The target is ribosomal protein S18-alanine N-acetyltransferase from Hyphomicrobium.

Target sequence: MPSAAIPLDPKNLSLLWASPERAEEIAALHARLFEQAWDAESIIRLIEHPASSSFIAQIREPRALAGFVIGRIAADEAEVLSIGVAPEWQRRGIGRHMAEGLVRAARRAEVKRLFLEVAADNDAAITLYEGLGFKIVGARKAYYQRAGAANVDAVILALDL

Starting minibinder sequence: GIIVTVEFERYPDVIVVVEFNENEAEIVYIFTKDKDGNPLLVKVMGQRDPDTGEFKVLVKLYRFVNGEYVLDPQPIKIRRRRR

Predicted starting complex, target first:
């Protein structure tokens, strides 16, 4: 049963560029969300890459890291490498807000297509991206590992810009 | 918005002008060249500091060396004005 999205007070949410001094916090959040978690060293390498277009969602009160998006722009294409929202902050529009930040950066870089991959069973994320105009363009079989369960396909979505 | 002008000590012929929406975090990529035609990448990042309210700008310049962009740390002059 779908739940209504309840946006946060805009004054309480800041979208900020990701910086390496936040890598430990980003890695800790990544580990809460993904079984194949990335460590802080890997996060630093990704966000410091010249092609990186990466943002975090910062809650002001109480001070908290609510989410991250790690993206990459290469020539006329862009890719979301990882995106996540802390469970306690989900369903408040933060994922959409971070994705829109990346879309703005991609448009300013004259990117023509933005790609991302999500687990095929992540219906909420797929619905969100389709609402932003992404369309399904492919799949990768058995891409995501799940503890104690069969692997899950990845769905590839693309947005023309 | 806020207009940001960026000048580079090592590349005096490269002047970058970016207009930011002061209420958004933005990352802008500028692919340009030095005076000899060698590729350069300039990243200009702008956002409001959530603690102080001040508009903060960070700039990085990269040289293209052996197929990769490599950070060129140097003095960078940043001027800003509200439009």
């Amino acid at each position: 049963m779908p739940s209504a999205a309840i946006p946060l007070d805009p004054k309480n949410l800041s979208l900020l560029w990701a910086s390496p001094e936040r890598a430990e916090e980003i890695a800790a959040l990544h580990a809460r969300l993904f079984e194949q978690a990335w460590d802080a060293e890997s996060i630093i390498r990704l966000i410091e890459h010249p092609a990186s277009s990466s943002f975090i969602a910062q809650i002001r009160e109480p001070r908290a890291l609510a989410g991250f998006v790690i993206g990459r722009i290469a020539a006329d294409e862009a890719e979301v490498l990882s995106i996540g929202v802390a469970p306690e902050w989900q369903r408040r529009g933060i994922g959409r807000h971070m994705a829109e930040g990346l879309v703005r950066a991609a448009r300013r870089a004259e990117v023509k297509r933005l790609f991302l991959e999500v687990a095929a069973d992540n219906d909420a994320a797929i619905t969100l991206y389709e609402g932003l105009g992404f369309k399904i363009v492919g799949a990768r079989k058995a891409y995501y590992q799940r503890a104690g369960a069969a692997n899950v396909d990845a769905v590839i979505l693309a947005l023309d810009l | 918005g806020i207009i940001v002008t960026v000048e580079f000590e090592r590349y005096p012929d490269v002047i970058v002008v970016v207009e930011f929406n002061e209420n958004e975090a933005e990352i802008v990529y500028i692919f340009t060249k030095d005076k000899d035609g060698n590729p350069l990448l300039v990243k200009v990042m702008g956002q409001r500091d959530p603690d102080t309210g001040e508009f903060k700008v960070l700039v990085k310049l990269y040289r293209f060396v052996n197929g990769e962009y490599v950070l060129d740390p140097q003095p960078i002059k940043i001027r800003r004005r509200r439009r």

All structures and binding effects here are computed rather than measured, and may be mistaken.

## Candidate 1: E26A + V28F

Both substitutions sit on the binder's third strand, where E26 forms a salt bridge with target R108 and V28 rests against the same arginine. Predicted affinity falls sharply, so the starting sequence remains the working design. F28 still meets R108, but A26 hardly reaches it, and binder E19 loses its backbone hydrogen bond there. Losing the charge pair is a plausible cause, though the bulkier phenylalanine may share the blame.

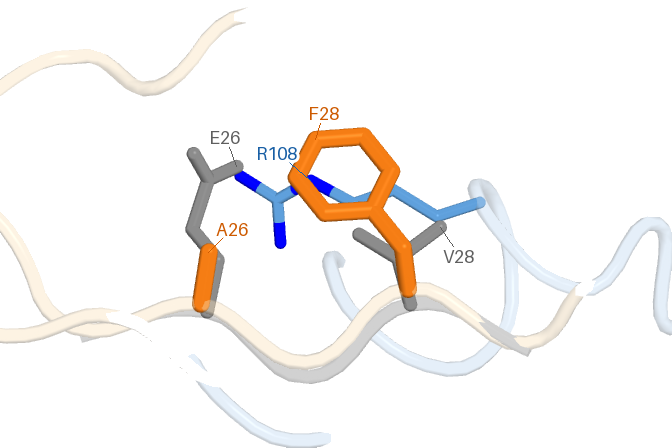
E26A + V28F beside target R108, with old side chains in gray, new ones in orange and target residues in blue. The close-ups each come from a single predicted structure, whose polar contacts are dashed; the text counts only contacts that most of the models share.

## Candidate 2: A25R

Binder A25 lies in a loop, its methyl group against target L16 and F55. With arginine here, the candidate scores far below the working design. The modelled pose is too uncertain to assign contacts, but a long, charged side chain probably fits poorly against this nonpolar patch.

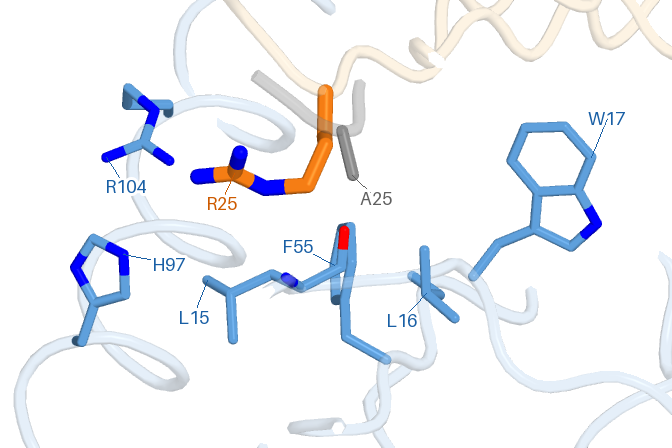
A25R with target L15, L16, W17, F55, H97 and R104.

## Candidate 3: V18L + A25P

Binder V18, on the second strand, only grazes target R108, while A25 sits on target L16 and F55. Predicted affinity falls, and the pair is dropped. L18 stays peripheral, P25 adds target L15 to its neighbours, and the binder's P50 reaches target S14. These added contacts do not explain the loss; proline may constrain the loop awkwardly, or leucine may disturb the binder's own packing.

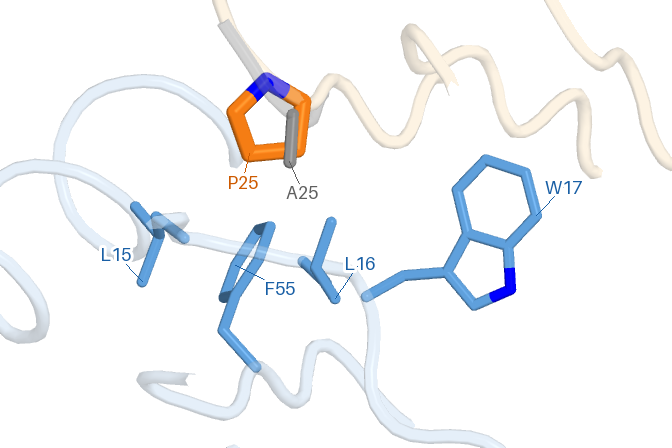
A25P with target L15, L16, W17 and F55.

## Candidate 4: F20L

F20, on the binder's second strand, makes only glancing contact with target R108. Leucine scores level with the working design and is not adopted. It is just as marginal to R108, and binder L41 slips off target P50 at no evident cost. The aromatic ring seems dispensable here.

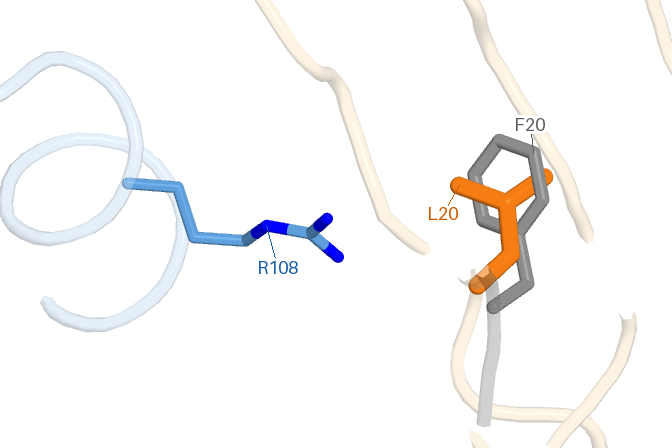
F20L near target R108.

## Candidate 5: F20Y + K56N

Both binder positions are at the fringe: F20 brushes target R108, and K56, on the fifth strand, brushes target W17. The candidate scores below the working design. Neither new side chain engages more closely, and binder Y29 loses its packing against target A51. So small a change offers little explanation, and either substitution could be responsible.

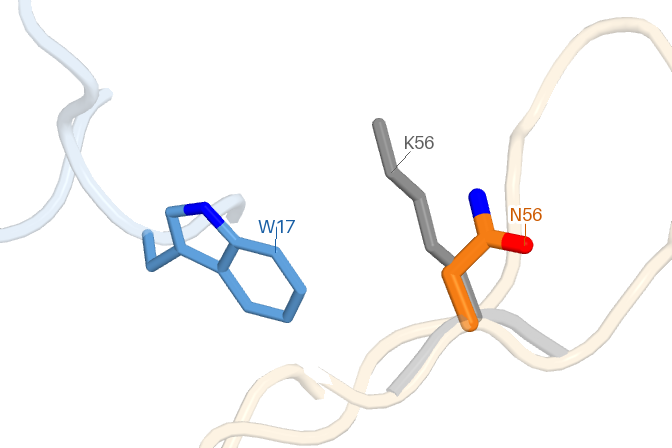
K56N near target W17.

## Candidate 6: G46F + K56E

G46, on the binder's fourth strand, and K56, on its fifth, both lie just within reach of target W17. Predicted affinity rises, and both substitutions enter the working design.

E56 now lies against W17, while F46 still only skims it. Elsewhere, binder A25 gains target L15 and binder P50 gains target S14, whereas binder I27 leaves W17 and binder L41 leaves target P50. Glutamate may sit better than lysine beside the indole, or replacing a flexible glycine may steady the strand. Neither substitution can be credited alone.

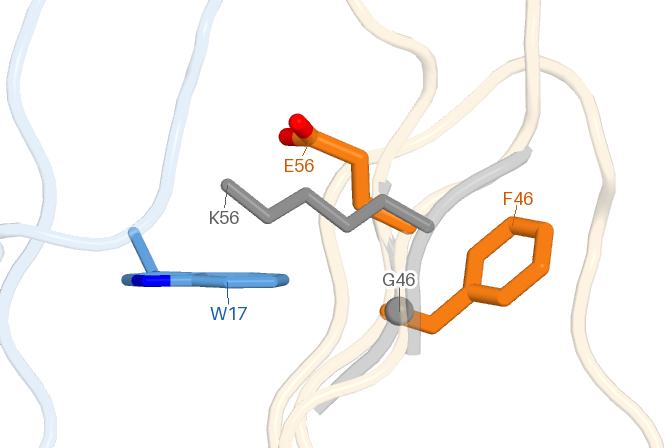
G46F + K56E around target W17.

## Candidate 7: Y29H

Y29, on the binder's third strand, hydrogen-bonds to the target backbone at A51, S52 and S53, and presses against target A51, S53, I73 and A109. Histidine scores above the working design and is carried forward.

H29 bonds to the backbone of target P50 and S52 and keeps the packing on S53, giving up I73 and A109. Binder I27 regains target W17, and binder L41 regains target P50. The smaller ring probably suits this loop's exposed backbone and lets the neighbouring residues settle closer, even though it covers less surface itself.

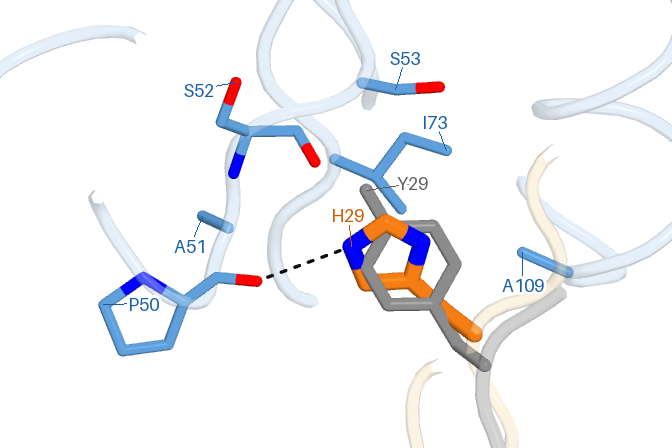
Y29H with target P50, A51, S52, S53, I73 and A109.

## Candidate 8: F64L + Y69F

Binder F64, on the fifth strand, has no consistent partner on the target; Y69, on the sixth, leans on target P50. Predicted affinity is essentially unchanged, and neither substitution is kept. L64 stays out of contact and F69 holds the proline, suggesting that this contact has no need of the hydroxyl.

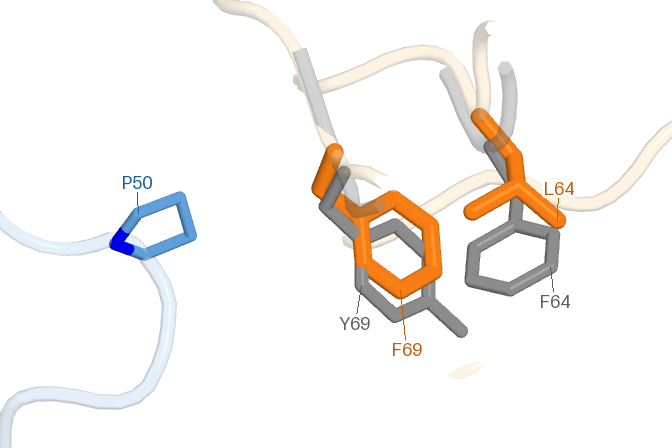
F64L + Y69F with target P50.

## Candidate 9: E26D

This substitution shortens the binder acid that pairs with target R108 by one methylene. The result is a tie in predicted affinity, so E26 stays. D26 keeps that salt bridge and adds both packing and a salt bridge with target R104. Either acid appears to serve, and the extra pairing brings no visible benefit.

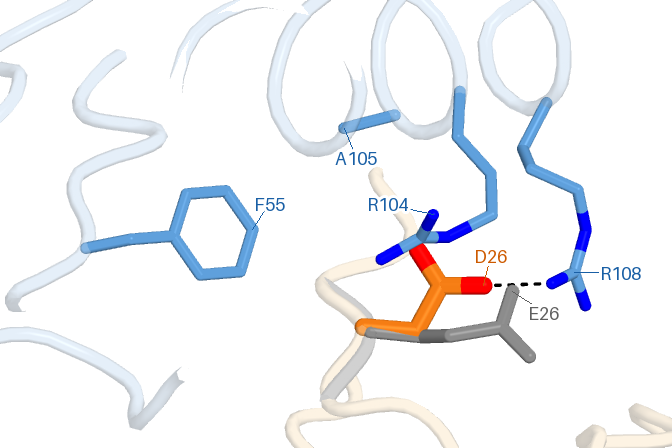
E26D with target F55, R104, A105 and R108.

## Candidate 10: E24R + Y69W

In the binder's loop, E24 lies along target R104 and forms a salt bridge with it, while binder Y69 covers target P50. The candidate scores about even with the working design and is set aside.

R24 still contacts R104, now placing like charges together, and W69 stays on the proline. Binder F31 picks up target I73, while binder A25 loses target L15 and its backbone hydrogen bond to R104. The salt bridge may be worth little, or gains elsewhere may mask its loss.

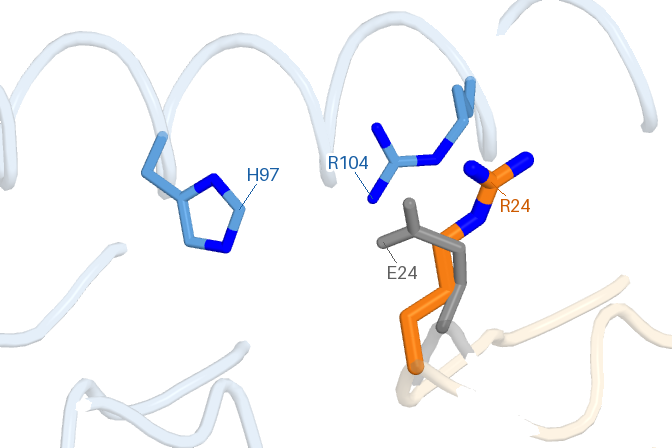
E24R beside target H97 and R104.

## Candidate 11: I27A + Y62H

I27, on the binder's third strand, nestles against target W17, S53 and F55; Y62, on the fifth, touches target P50. Predicted affinity falls steeply. H62 keeps the proline contact, but A27 scarcely reaches target S53, F55 and A105. Binder F20 gains target R108, and binder P50 loses target S14. A hydrophobic gap at position 27 is the likeliest cause, although Y62H cannot be cleared.

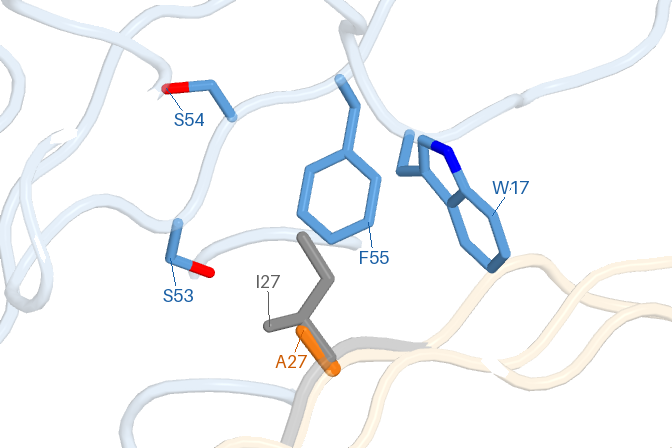
I27A with target W17, S53, S54 and F55.

## Candidate 12: L58A

L58, on the fifth strand, is one of several binder side chains around target W17. Trimming it leaves predicted affinity about where it was, and the working design keeps leucine. Alanine still touches the tryptophan, so the extra bulk apparently contributes little.

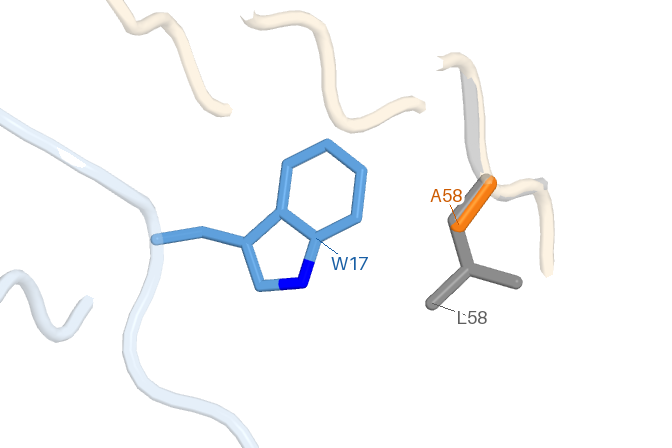
L58A beside target W17.

## Candidate 13: E56D + V57I

On the binder's fifth strand, E56 rests on target W17 and V57 only just reaches it. The pair scores on a par with the working design and is not retained. D56 preserves the contact and I57 remains marginal, as might be expected of such conservative changes.

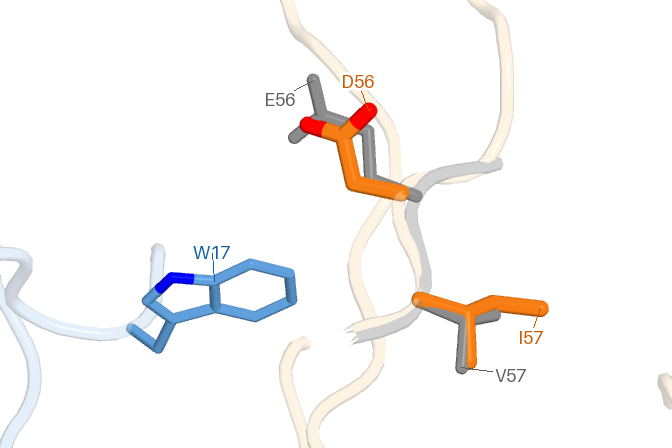
E56D + V57I near target W17.

## Candidate 14: A25Y

Binder A25 now touches target L15, L16 and F55, with a backbone hydrogen bond to target R104. With tyrosine, predicted affinity falls. Y25 retains all of these and adds target W17, but binder I27 loses target W17, S53 and F55, meeting A105 instead. The large ring seems to make room for itself at the expense of the isoleucine's more valuable packing.

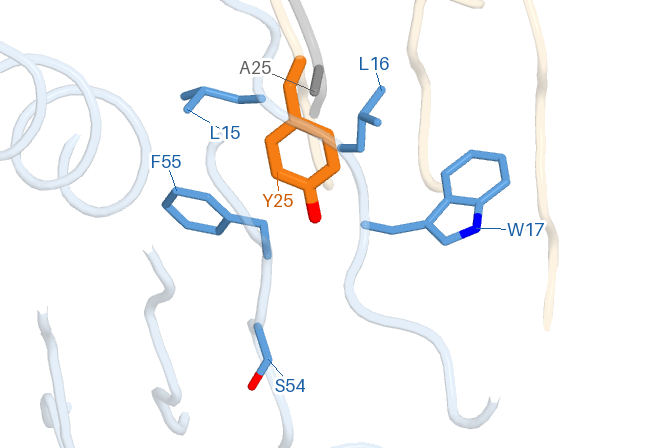
A25Y with target L15, L16, W17, S54 and F55.

## Candidate 15: A25V

Valine adds two methyl groups where binder A25 meets target L15, L16 and F55. This candidate roughly matches the working design, which keeps alanine. V25 holds the same contacts, including the backbone bond to target R104, and reaches target W17 as binder E56 loses it. Binder I27 keeps its partners, which may be why valine is tolerated where tyrosine is not.

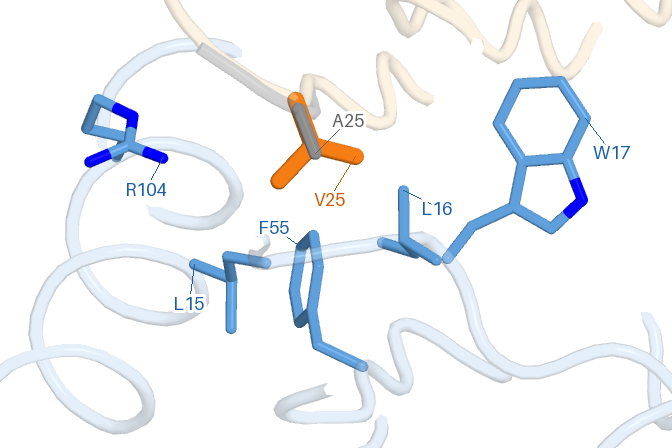
A25V with target L15, L16, W17, F55 and R104.

## Candidate 16: Q47M + V57T

Q47, on the binder's fourth strand, lies across target L16 and W17 and hydrogen-bonds to the W17 backbone; binder V57 is at the edge of that tryptophan. Predicted affinity holds steady, and the pair is left out. M47 keeps the packing without the hydrogen bond, and T57 stays peripheral. Covering this surface may matter more than bonding to it.

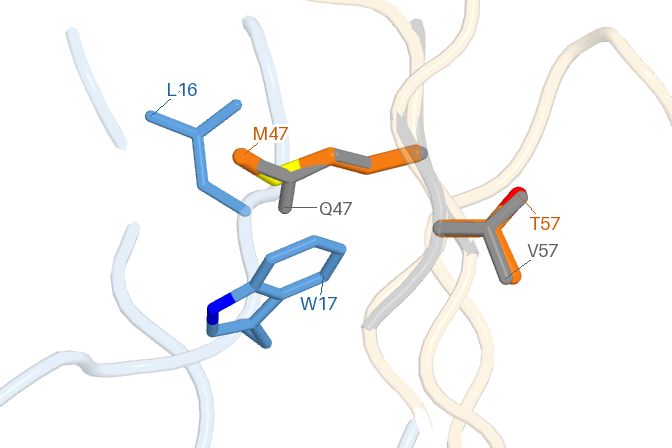
Q47M + V57T with target L16 and W17.

## Candidate 17: D51F

Binder D51 forms a salt bridge from its loop to target R63. Phenylalanine makes no appreciable difference to predicted affinity, so aspartate remains. F51 spreads against target Q58, R60 and R63, perhaps trading a charge pair for packing of similar worth.

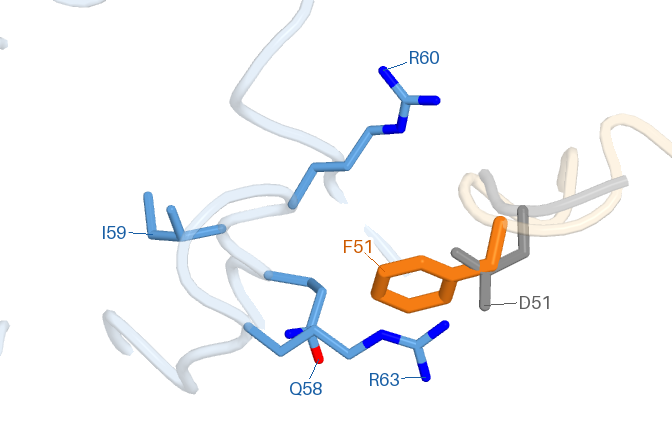
D51F with target Q58, I59, R60 and R63.

## Candidate 18: E19Q

E19, on the binder's second strand, makes a backbone hydrogen bond to target R108. The neutral amide scores much the same as the acid and is not taken up. Q19 keeps the bond, presumably because a main-chain interaction does not depend on the side chain's charge.

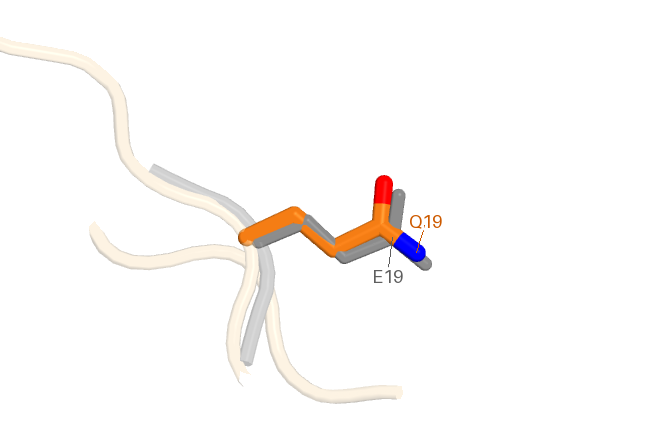
E19Q, with no target residue near enough to be drawn.

## The resulting design

The best design carries G46F + K56E from candidate 6 and Y29H from candidate 7. Its predicted affinity is far above that of the start, and its interface is modelled with confidence.

Final sequence: GIIVTVEFERYPDVIVVVEFNENEAEIVHIFTKDKDGNPLLVKVMFQRDPDTGEFEVLVKLYRFVNGEYVLDPQPIKIRRRRR

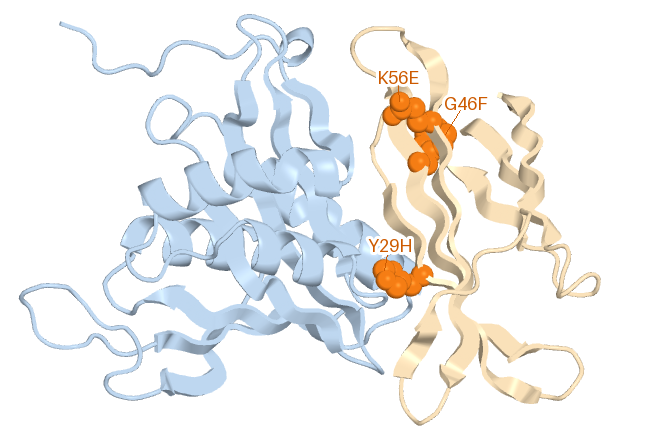
The final complex, with the target in pale blue, the binder in pale orange and the side chains changed by Y29H, G46F and K56E as orange spheres.

## What this target wants

The predictions favor close hydrophobic packing over target L16, W17 and F55. Binder I27 appears central, since both candidates seen to lose its contact with F55 score lower. Position 25 is best kept small, as alanine or valine. Binder M45, Q47, E56 and L58 surround W17, with some latitude at the last three, and F46 with E56 is favored as a pair.

Along target P50 to S53, the predictions favor hydrogen bonds to the backbone, supplied by binder K43 and H29, with histidine preferred to tyrosine. Binder L41, Y62 and Y69 cover the target's proline, and other aromatic rings seem acceptable at 69. Opposite target R108, either acid serves at binder position 26, whereas the charges at 19, 24 and 51 look negotiable.

The changes to avoid in the binder are arginine or tyrosine at 25 and, on the less certain evidence of paired substitutions, proline at 25, alanine at 27, E26A + V28F and F20Y + K56N. Extra contacts alone are a poor guide to predicted affinity: a new side chain also needs to leave its neighbours well seated.